Client: A tryptophan, with its broad aromatic ring, stands out on this site of RNA polymerase subunit sigma-70 from Eubacteriales.

The target sequence is: MEQDQTIALERLINTYGDQLYRLCVLILGDAHLAEDAVQDTLLKAWKGLNGYQGQASEKTWLTTIAVNVCRDYRRLNWFRRRADEETLLEQIPAPPTSEPQDDLILRAVLHLQPRYREPILLYYWQEYTIREIAQITGEKENTISTRLRRARKQLEEELKGVFDGTALERIP

The starting minibinder, 76 residues long, is: GEEEAEARMAEALAKGGLLAAVRVARAYVKAVTGTDDESEIIQSAVRLAVKVAHREFLREMQEREDRRTGRHHRRR

The predicted pose of the binder on its target:
Amino acid sequence: MEQDQTIALERLINTYGDQLYRLCVLILGDAHLAEDAVQDTLLKAWKGLNGYQGQASEKTWLTTIAVNVCRDYRRLNWFRRRADEETLLEQIPAPPTSEPQDDLILRAVLHLQPRYREPILLYYWQEYTIREIAQITGEKENTISTRLRRARKQLEEELKGVFDGTALERIP
Amino acid sequence: GEEEAEARMAEALAKGGLLAAVRVARAYVKAVTGTDDESEIIQSAVRLAVKVAHREFLREMQEREDRRTGRHHRRR
């Protein structure tokens, strides 16, 4: 029982650990909160593996835990002064050969309100469908669709061009 | 000590990612606590390995910025 949970957790960390960490950093916009959120997410996943019955993929299941943990941290820390944009962007990895446009797109995403930032990241970076995002967030599909539309419009205004999301796929 | 174990975790992280760091952390936690309680071992090991990974991520970002701006910082 515990050995099976340990083996399963190691597989989750190996497959999704880096993506989980980056997701938490981008959702929270705070590296210290992200560290705590990742720890809580992995511990909750480990404790919950006995009750996980394959009703969703492991990725979707883990992402659901992470989004809920991040929302809790954000709610409990609403009063914290957010680091300025440049400091926050220094906390997000950039590959040595990244395109200059990638930095601009990532900055625009970080300017979004959290309620818009989450669905953008889940849809374009993690490639979830709107239905899956609704399941992950516990919100209605129409709400997710509306938020994506509004977020995309804000991104296109800031970027002065069409947002297609491919730059988010290059987040390492 | 803990500092030496964290250095080994950082080395493992660079070579094999977070999973490798967790494995080093598990061995350290077992050695320090002497427990066979897998729940306690996993919780402690994950906390430690994630702490190390976060610190290494920040160090890498600072070093990349230093190279891009031409500044050079001493690391501690």
């Amino acid at each position: 029982m515990e050995q099976d949970q340990t083996i399963a957790l190691e597989r989750l960390i190996n497959t999704y650990g880096d993506q989980l960490y980056r997701l938490c950093v981008l959702i929270l916009g705070d590296a210290h909160l992200a560290e705590d959120a990742v720890q809580d997410t992995l511990l909750k996943a480990w404790k919950g593996l006995n009750g996980y019955q394959g009703q969703a993929s492991e990725k979707t299941w883990l992402t659901t835990i992470a989004v809920n943990v991040c929302r809790d941290y954000r709610r409990l820390n609403w009063f914290r002064r957010r680091a300025d944009e440049e400091t926050l962007l220094e906390q997000i990895p950039a590959p040595p050969t990244s395109e200059p446009q990638d930095d601009l797109i990532l900055r625009a995403v970080l300017h979004l309100q959290p309620r818009y930032r989450e669905p953008i990241l889940l849809y374009y970076w993690q490639e979830y469908t709107i239905r899956e995002i609704a399941q992950i967030t516990g919100e209605k599909e129409n709400t997710i669709s509306t938020r994506l539309r509004r977020a995309r419009k804000q991104l296109e205004e800031e970027l002065k061009g069409v947002f297609d999301g491919t730059a988010l796929e290059r987040i390492p | 000590g803990e500092e030496e174990a964290e250095a080994r975790m950082a080395e493992a992280l660079a070579k094999g990612g977070l999973l490798a760091a967790v494995r080093v952390a598990r061995a350290y936690v077992k050695a320090v606590t002497g427990t066979d309680d897998e729940s306690e071992i996993i919780q402690s090991a994950v906390r430690l390995a994630v702490k190390v990974a976060h610190r290494e991520f920040l160090r890498e970002m600072q070093e990349r910025e230093d190279r891009r701006t031409g500044r050079h910082h001493r690391r501690r």

Consultant: That is the target's W46. Every structure and effect we discuss is predicted, with no input from binding measurements. The starting design, our first incumbent, has no reliable placement on the target.

Client: In what direction, if any, would the binder mutations R26Y and E65D move binding?

Consultant: Downward, by prediction. Helix 2 trades a positive charge for an aromatic ring, and an acid on helix 3 shortens. Neither design docks convincingly, so contacts cannot explain the decline.

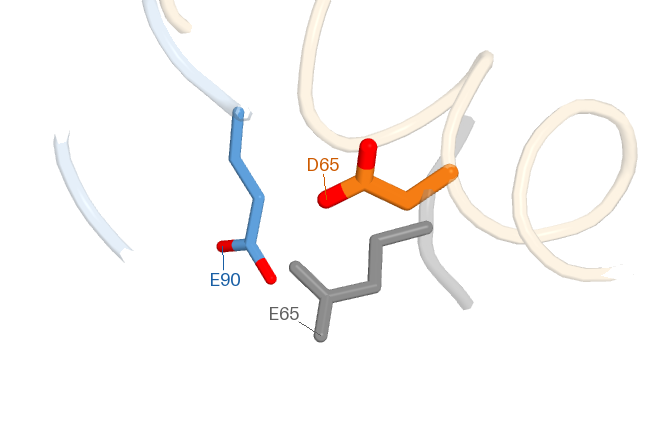
E65D is shown near target E90, with the old side chain gray, the new one orange and target residues blue. The close-ups each come from a single predicted structure, whose polar contacts are dashed; the description keeps to bonds found in a majority of the models.

Client: True or false: compared with the incumbent, Q43F with V50N changes binding very little.

Consultant: False; predicted binding deteriorates. Helix 3 becomes greasier at one position and more polar at another, but the placement remains too uncertain to interpret. The starting design stays.

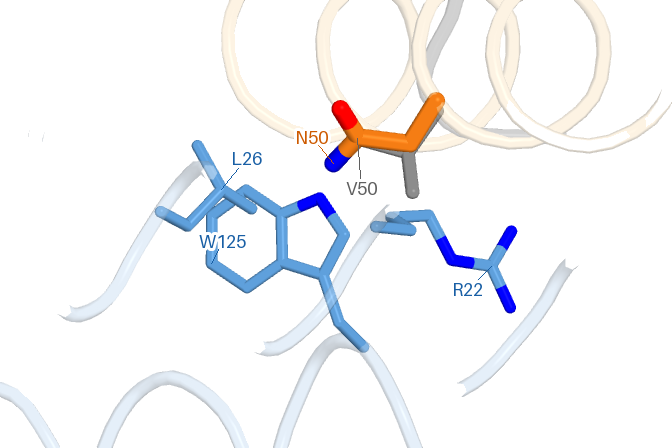
V50N is shown with target R22, L26 and W125, the old binder laid onto the new pose.

Client: Is the effect of K51R with A53R on affinity positive, negative, or null?

Consultant: Positive, as modelled, and a credible complex appears. On binder helix 3, R53 lies against target I13 and N14, hydrogen-bonds to the N14 backbone and forms a salt bridge with D18. Binder R51 only grazes target E35. Arginine's reach and charge plausibly suit this acidic surface, though neither mutation is tested alone. This is the new incumbent.

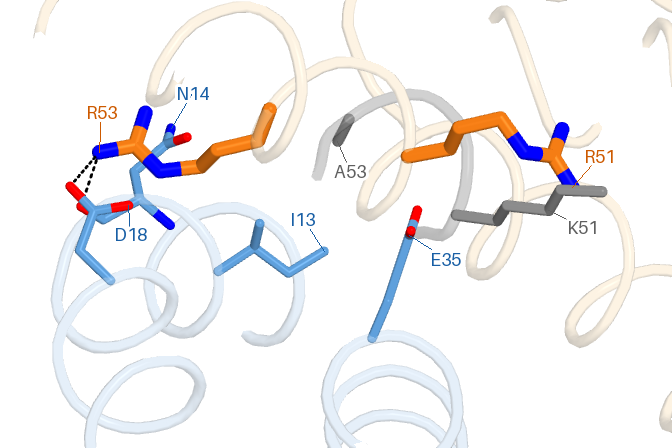
A53R and K51R are shown with target I13, N14, D18 and E35, the old binder laid onto the new pose.

Client: Would you keep the G17Y and L18M mutant or drop it?

Consultant: Drop it; predicted binding suffers badly. In the incumbent, loop residue G17 brushes target E10, while L18 on helix 2 rests against target T6, L9 and E10, its backbone hydrogen-bonded to E10. The mutant has no dependable placement, and either mutation could be responsible.

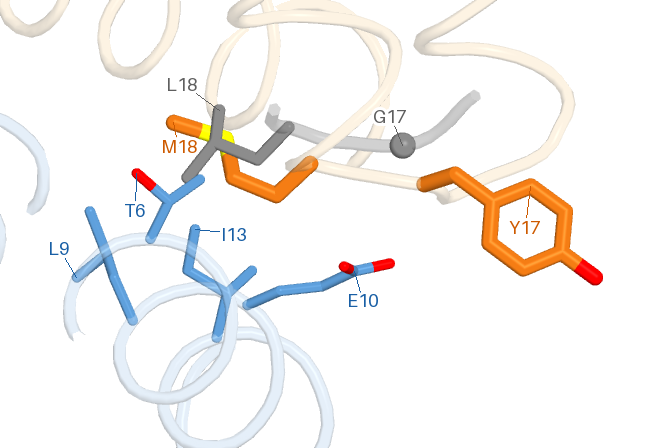
L18M and G17Y are shown with target T6, L9, E10 and I13.

Client: Is I42M with R53A harmful or helpful?

Consultant: Harmful, the predictions suggest. Binder I42 sits against target W46, and binder R53 pairs with target D18. With a flexible methionine and a short, uncharged alanine in their places, the docking becomes uncertain. Losing the salt bridge is a plausible cause, but this pair cannot establish it.

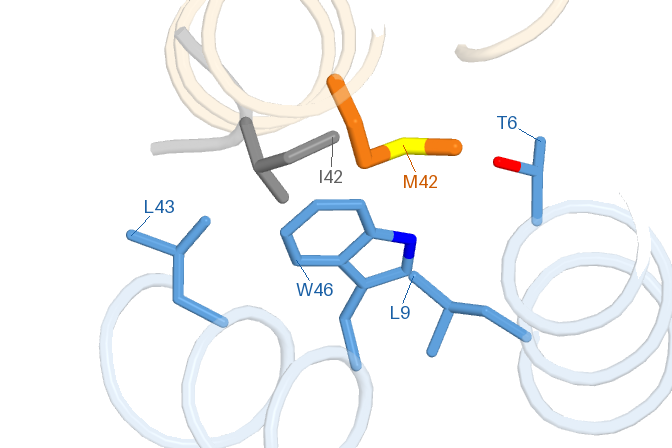
I42M is shown with target T6, L9, L43 and W46.

Client: Which way, if any, would E38R with Q43M move binding?

Consultant: Sharply downward, as computed. On binder helix 3, E38 touches target E2 and W46, and Q43 touches target L43. Reversing a negative charge so close to E2 looks attractive on paper, yet the mutant finds no convincing position. The contacts do not show why.

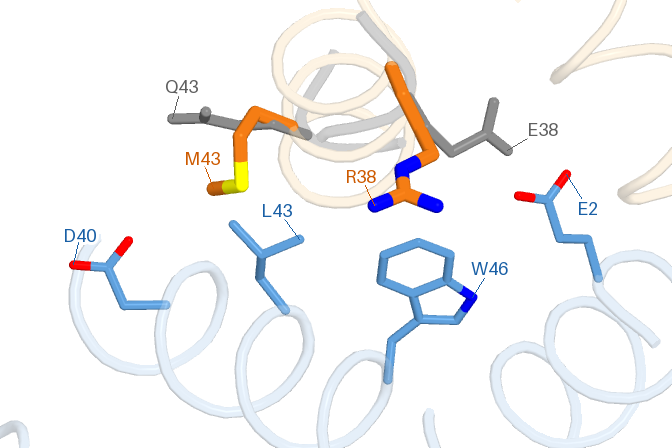
E38R and Q43M are shown with target E2, D40, L43 and W46, the mutant laid onto the earlier pose.

Client: True or false: G17D alone makes little difference.

Consultant: False; modelled binding deteriorates greatly. Binder G17 only skims target E10, but aspartate there leaves the complex undefined. Repulsion from E10 is possible. Since the mutant carrying neutral tyrosine also fares badly, a broader inference is that this loop needs glycine's small size or backbone freedom.

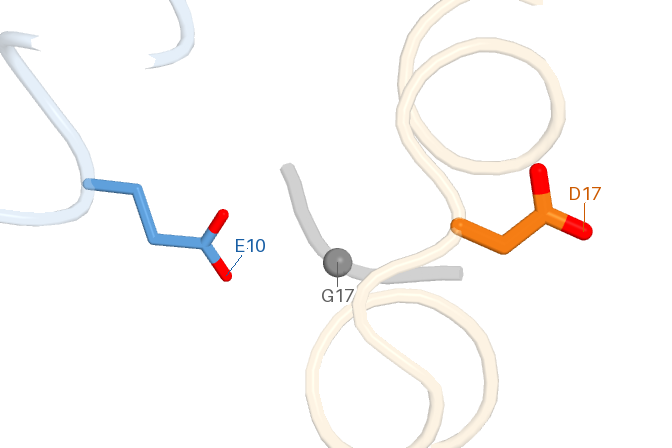
G17D is shown with target E10, the mutant laid onto the earlier pose.

Client: Is the effect of L18F positive, negative, or null?

Consultant: Positive for predicted affinity. Binder F18 retains leucine's contacts with target T6, L9 and E10, including the backbone hydrogen bond, and also reaches I13. The larger ring probably covers this nonpolar patch better. Elsewhere, binder V46 picks up target Q39 and L42, while binder L19 leaves target Q3 and binder F57 leaves target D18. L18F carries forward.

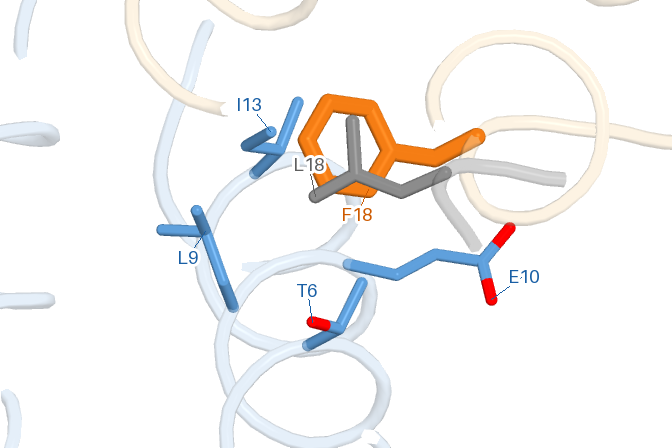
L18F is shown with target T6, L9, E10 and I13.

Client: Would you keep R51E or drop it?

Consultant: Drop it; expected binding suffers severely. Binder R51 makes only glancing contact with target E35, yet the glutamate mutant has no trustworthy docking. Placing one acid beside another probably causes repulsion, which does not require close packing.

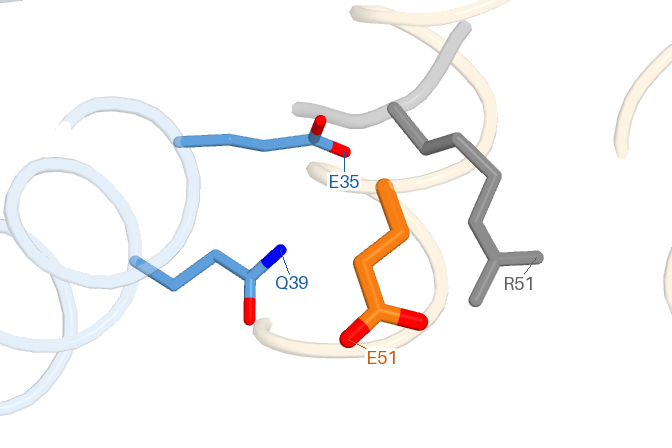
R51E is shown with target E35 and Q39, the mutant laid onto the earlier pose.

Client: Is R53A by itself harmful or helpful?

Consultant: Very harmful, by prediction. Alanine can supply neither the salt bridge to target D18 nor the side-chain hydrogen bond to the target's N14 backbone, and the binder's position becomes uncertain. This time the loss belongs to position 53 alone.

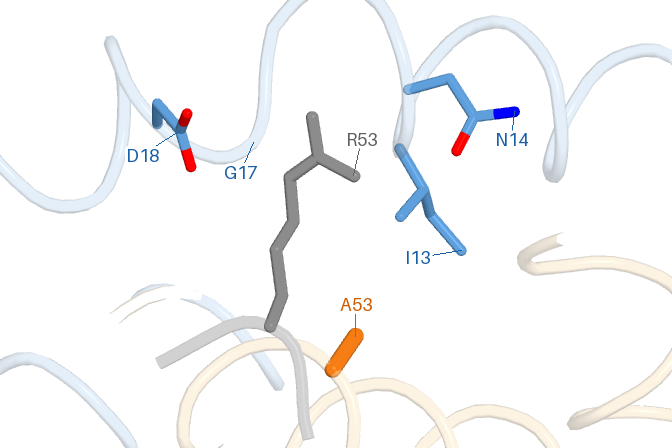
R53A is shown with target I13, N14, G17 and D18, the mutant laid onto the earlier pose.

Client: In what direction, if any, would S39A with I42V move binding?

Consultant: Upward, as modelled. Binder S39 merely brushes target L43, W46 and K47, whereas A39 settles against W46. Binder V42 keeps isoleucine's contact with that ring. Compact nonpolar groups may fit the tryptophan better, though the credit belongs to the pair. Binder L19 also gains packing and a backbone hydrogen bond with target E10, and binder V50 meets target E35. Both mutations join the incumbent.

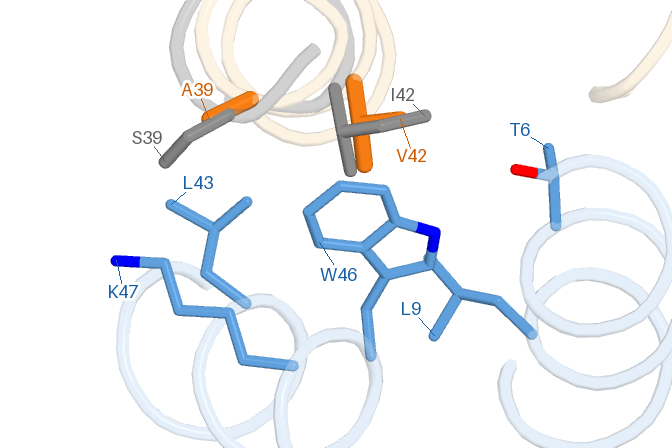
I42V and S39A are shown with target T6, L9, L43, W46 and K47.

Client: True or false: F18N with R47H leaves binding much the same.

Consultant: False; computed binding falls steeply. In the incumbent, F18 covers target L9, E10 and I13, and R47 leans on target Q39. The mutant cannot be placed reliably. A small polar asparagine is probably a poor substitute for the ring, although the histidine may contribute too.

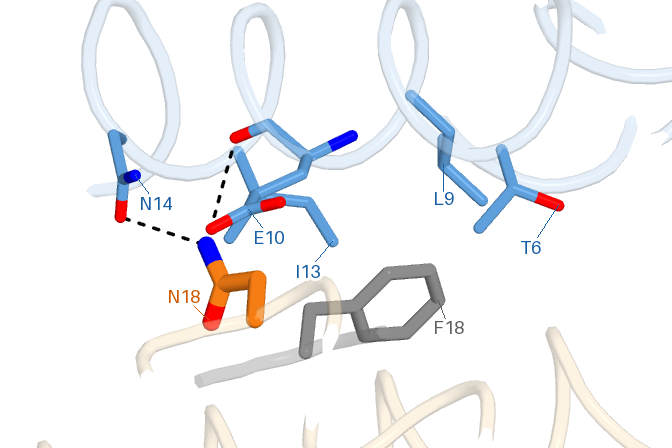
F18N is shown with target T6, L9, E10, I13 and N14.

Client: Is L19F with R64K positive, negative, or null for affinity?

Consultant: Strongly negative, by prediction. Binder L19 contacts target T6, I7 and E10, with a backbone hydrogen bond to E10. F19 instead touches target Q3 and T6 and lacks that bond. Binder K64 loses arginine's faint contact with target P96 and S98. Binder F57 regains target D18, but binder V22 and V50 leave target T6 and E35, respectively, suggesting that the whole interface shifts.

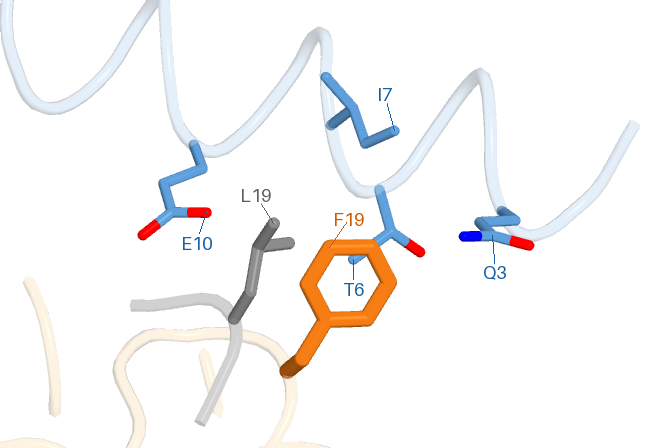
L19F is shown with target Q3, T6, I7 and E10.

Client: Would you keep or drop L19K with R53H?

Consultant: Drop it; predicted binding is far weaker. Binder K19 touches only target Q3, giving up leucine's contacts. Binder H53 lies against target G17 and D18, but offers D18 a hydrogen bond in place of a salt bridge. Although binder F57 gains D18, binder V46 loses target Q39, and binder V50 and H54 lose target E35. Either mutation could be unseating the helices.

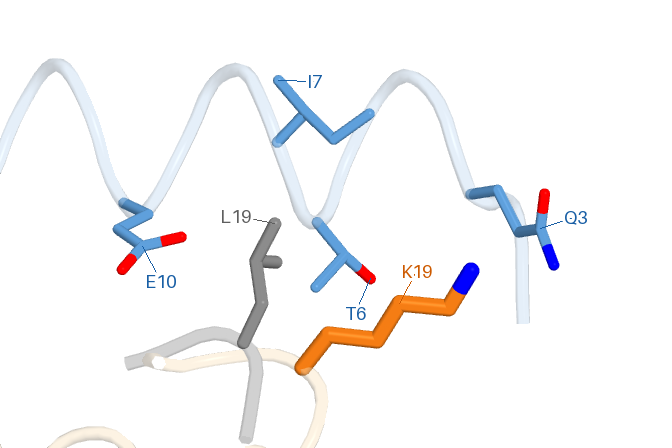
L19K is shown with target Q3, T6, I7 and E10.

Client: Is E38G harmful or helpful?

Consultant: Very harmful, as computed. Glycine removes the like charge near target E2, but also the side chain resting on target E2 and W46, and no clear docking remains. Given the earlier arginine mutant, I infer that glutamate's fit, or its support of the helix's first turn, outweighs any repulsion.

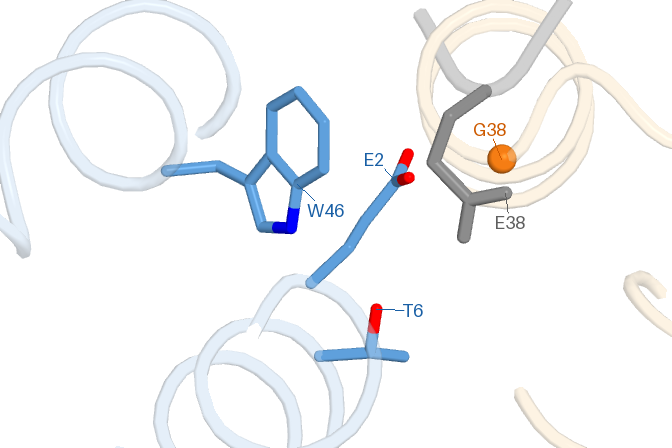
E38G is shown with target E2, T6 and W46.

Client: Which way, if any, would V22F move binding?

Consultant: Strongly upward, by prediction. On binder helix 2, V22 reaches only target T6, whereas F22 spans T6, E10 and I13, probably filling space that valine leaves open. Its neighbours rearrange. Binder F18 gains target G17 and gives up L9 and E10, including the hydrogen bond. Binder L19 gains target N14, and binder R23 meets target E10. This mutant becomes the incumbent.

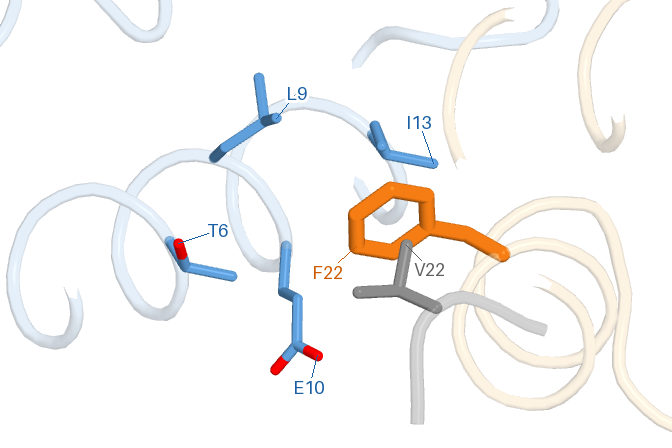
V22F is shown with target T6, L9, E10 and I13, the old binder laid onto the new pose.

Client: True or false: L13H with R55N changes binding very little.

Consultant: False; modelled binding improves, and both carry forward. Neither binder position, 13 on helix 1 or 55 on helix 3, touches the target consistently before or after. Elsewhere, binder R51 gains packing and a salt bridge with target E35, and binder R53 meets target Y21. The benefit seems indirect, and the contacts do not reveal how it arises.

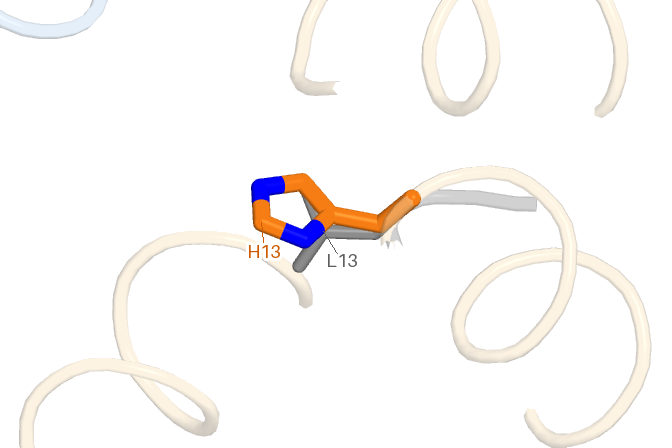
L13H is shown with no target residue close enough to draw.

Client: Is the effect of Q43D with R47W positive, negative, or null?

Consultant: Negative for expected affinity. Binder D43 still touches target L43, and binder W47 preserves the packing and backbone hydrogen bond with target Q39. Binder R51 does lose its packing against target E35. Making helix 3 less positive near that acid may hurt, but the contacts explain little.

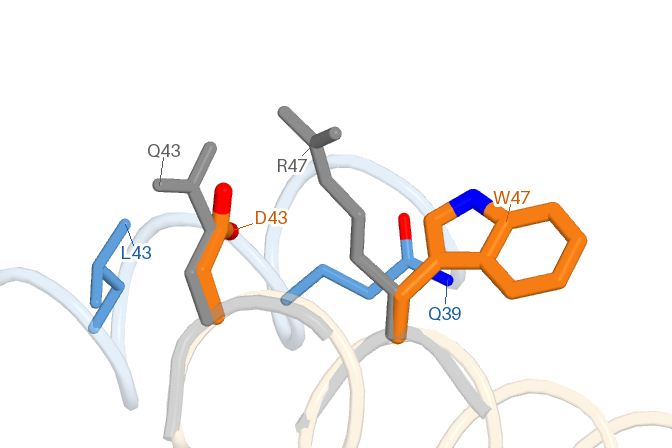
R47W and Q43D are shown with target Q39 and L43.

Client: Which design comes out best overall?

Consultant: The one carrying L13H, L18F, V22F, S39A, I42V, K51R, A53R and R55N. It is predicted to bind far better than the start, with a confidently modelled interface.

Its sequence is: GEEEAEARMAEAHAKGGFLAAFRVARAYVKAVTGTDDEAEIVQSAVRLAVRVRHNEFLREMQEREDRRTGRHHRRR

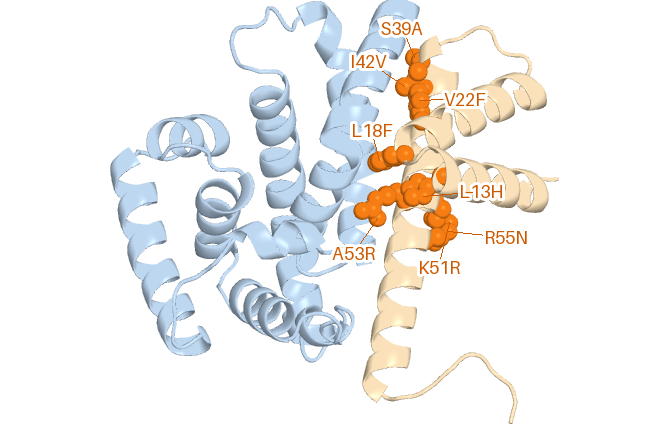
The whole final complex is shown with the target pale blue, the binder pale orange and side chains that differ from the start as orange spheres.

Client: So what does this target want from a binder?

Consultant: On binder helix 2, the predictions favor phenylalanine at 18 and 22, together covering target T6, E10, I13 and G17. Each is supported by a single mutation. Beside them, binder L19 packs against target E10 and N14, and binder R23 pairs with E10.

On binder helix 3, they favor E38 and the compact, nonpolar A39 and V42 around target W46, then arginines at 51 and 53 facing target E35 and D18. Binder V46 and V50 line the target helix bearing Q39, binder H54 hydrogen-bonds to target Y21 and H32, and binder F57 lies among target Y21, P93 and P172, though no mutant isolates these positions.

The predictions argue against aspartate at binder position 17, glycine at 38, an acid at 51 and alanine at 53. With less certainty, because the mutations come in pairs, they also disfavor a small polar residue at 18 and a ring or positive charge at 19.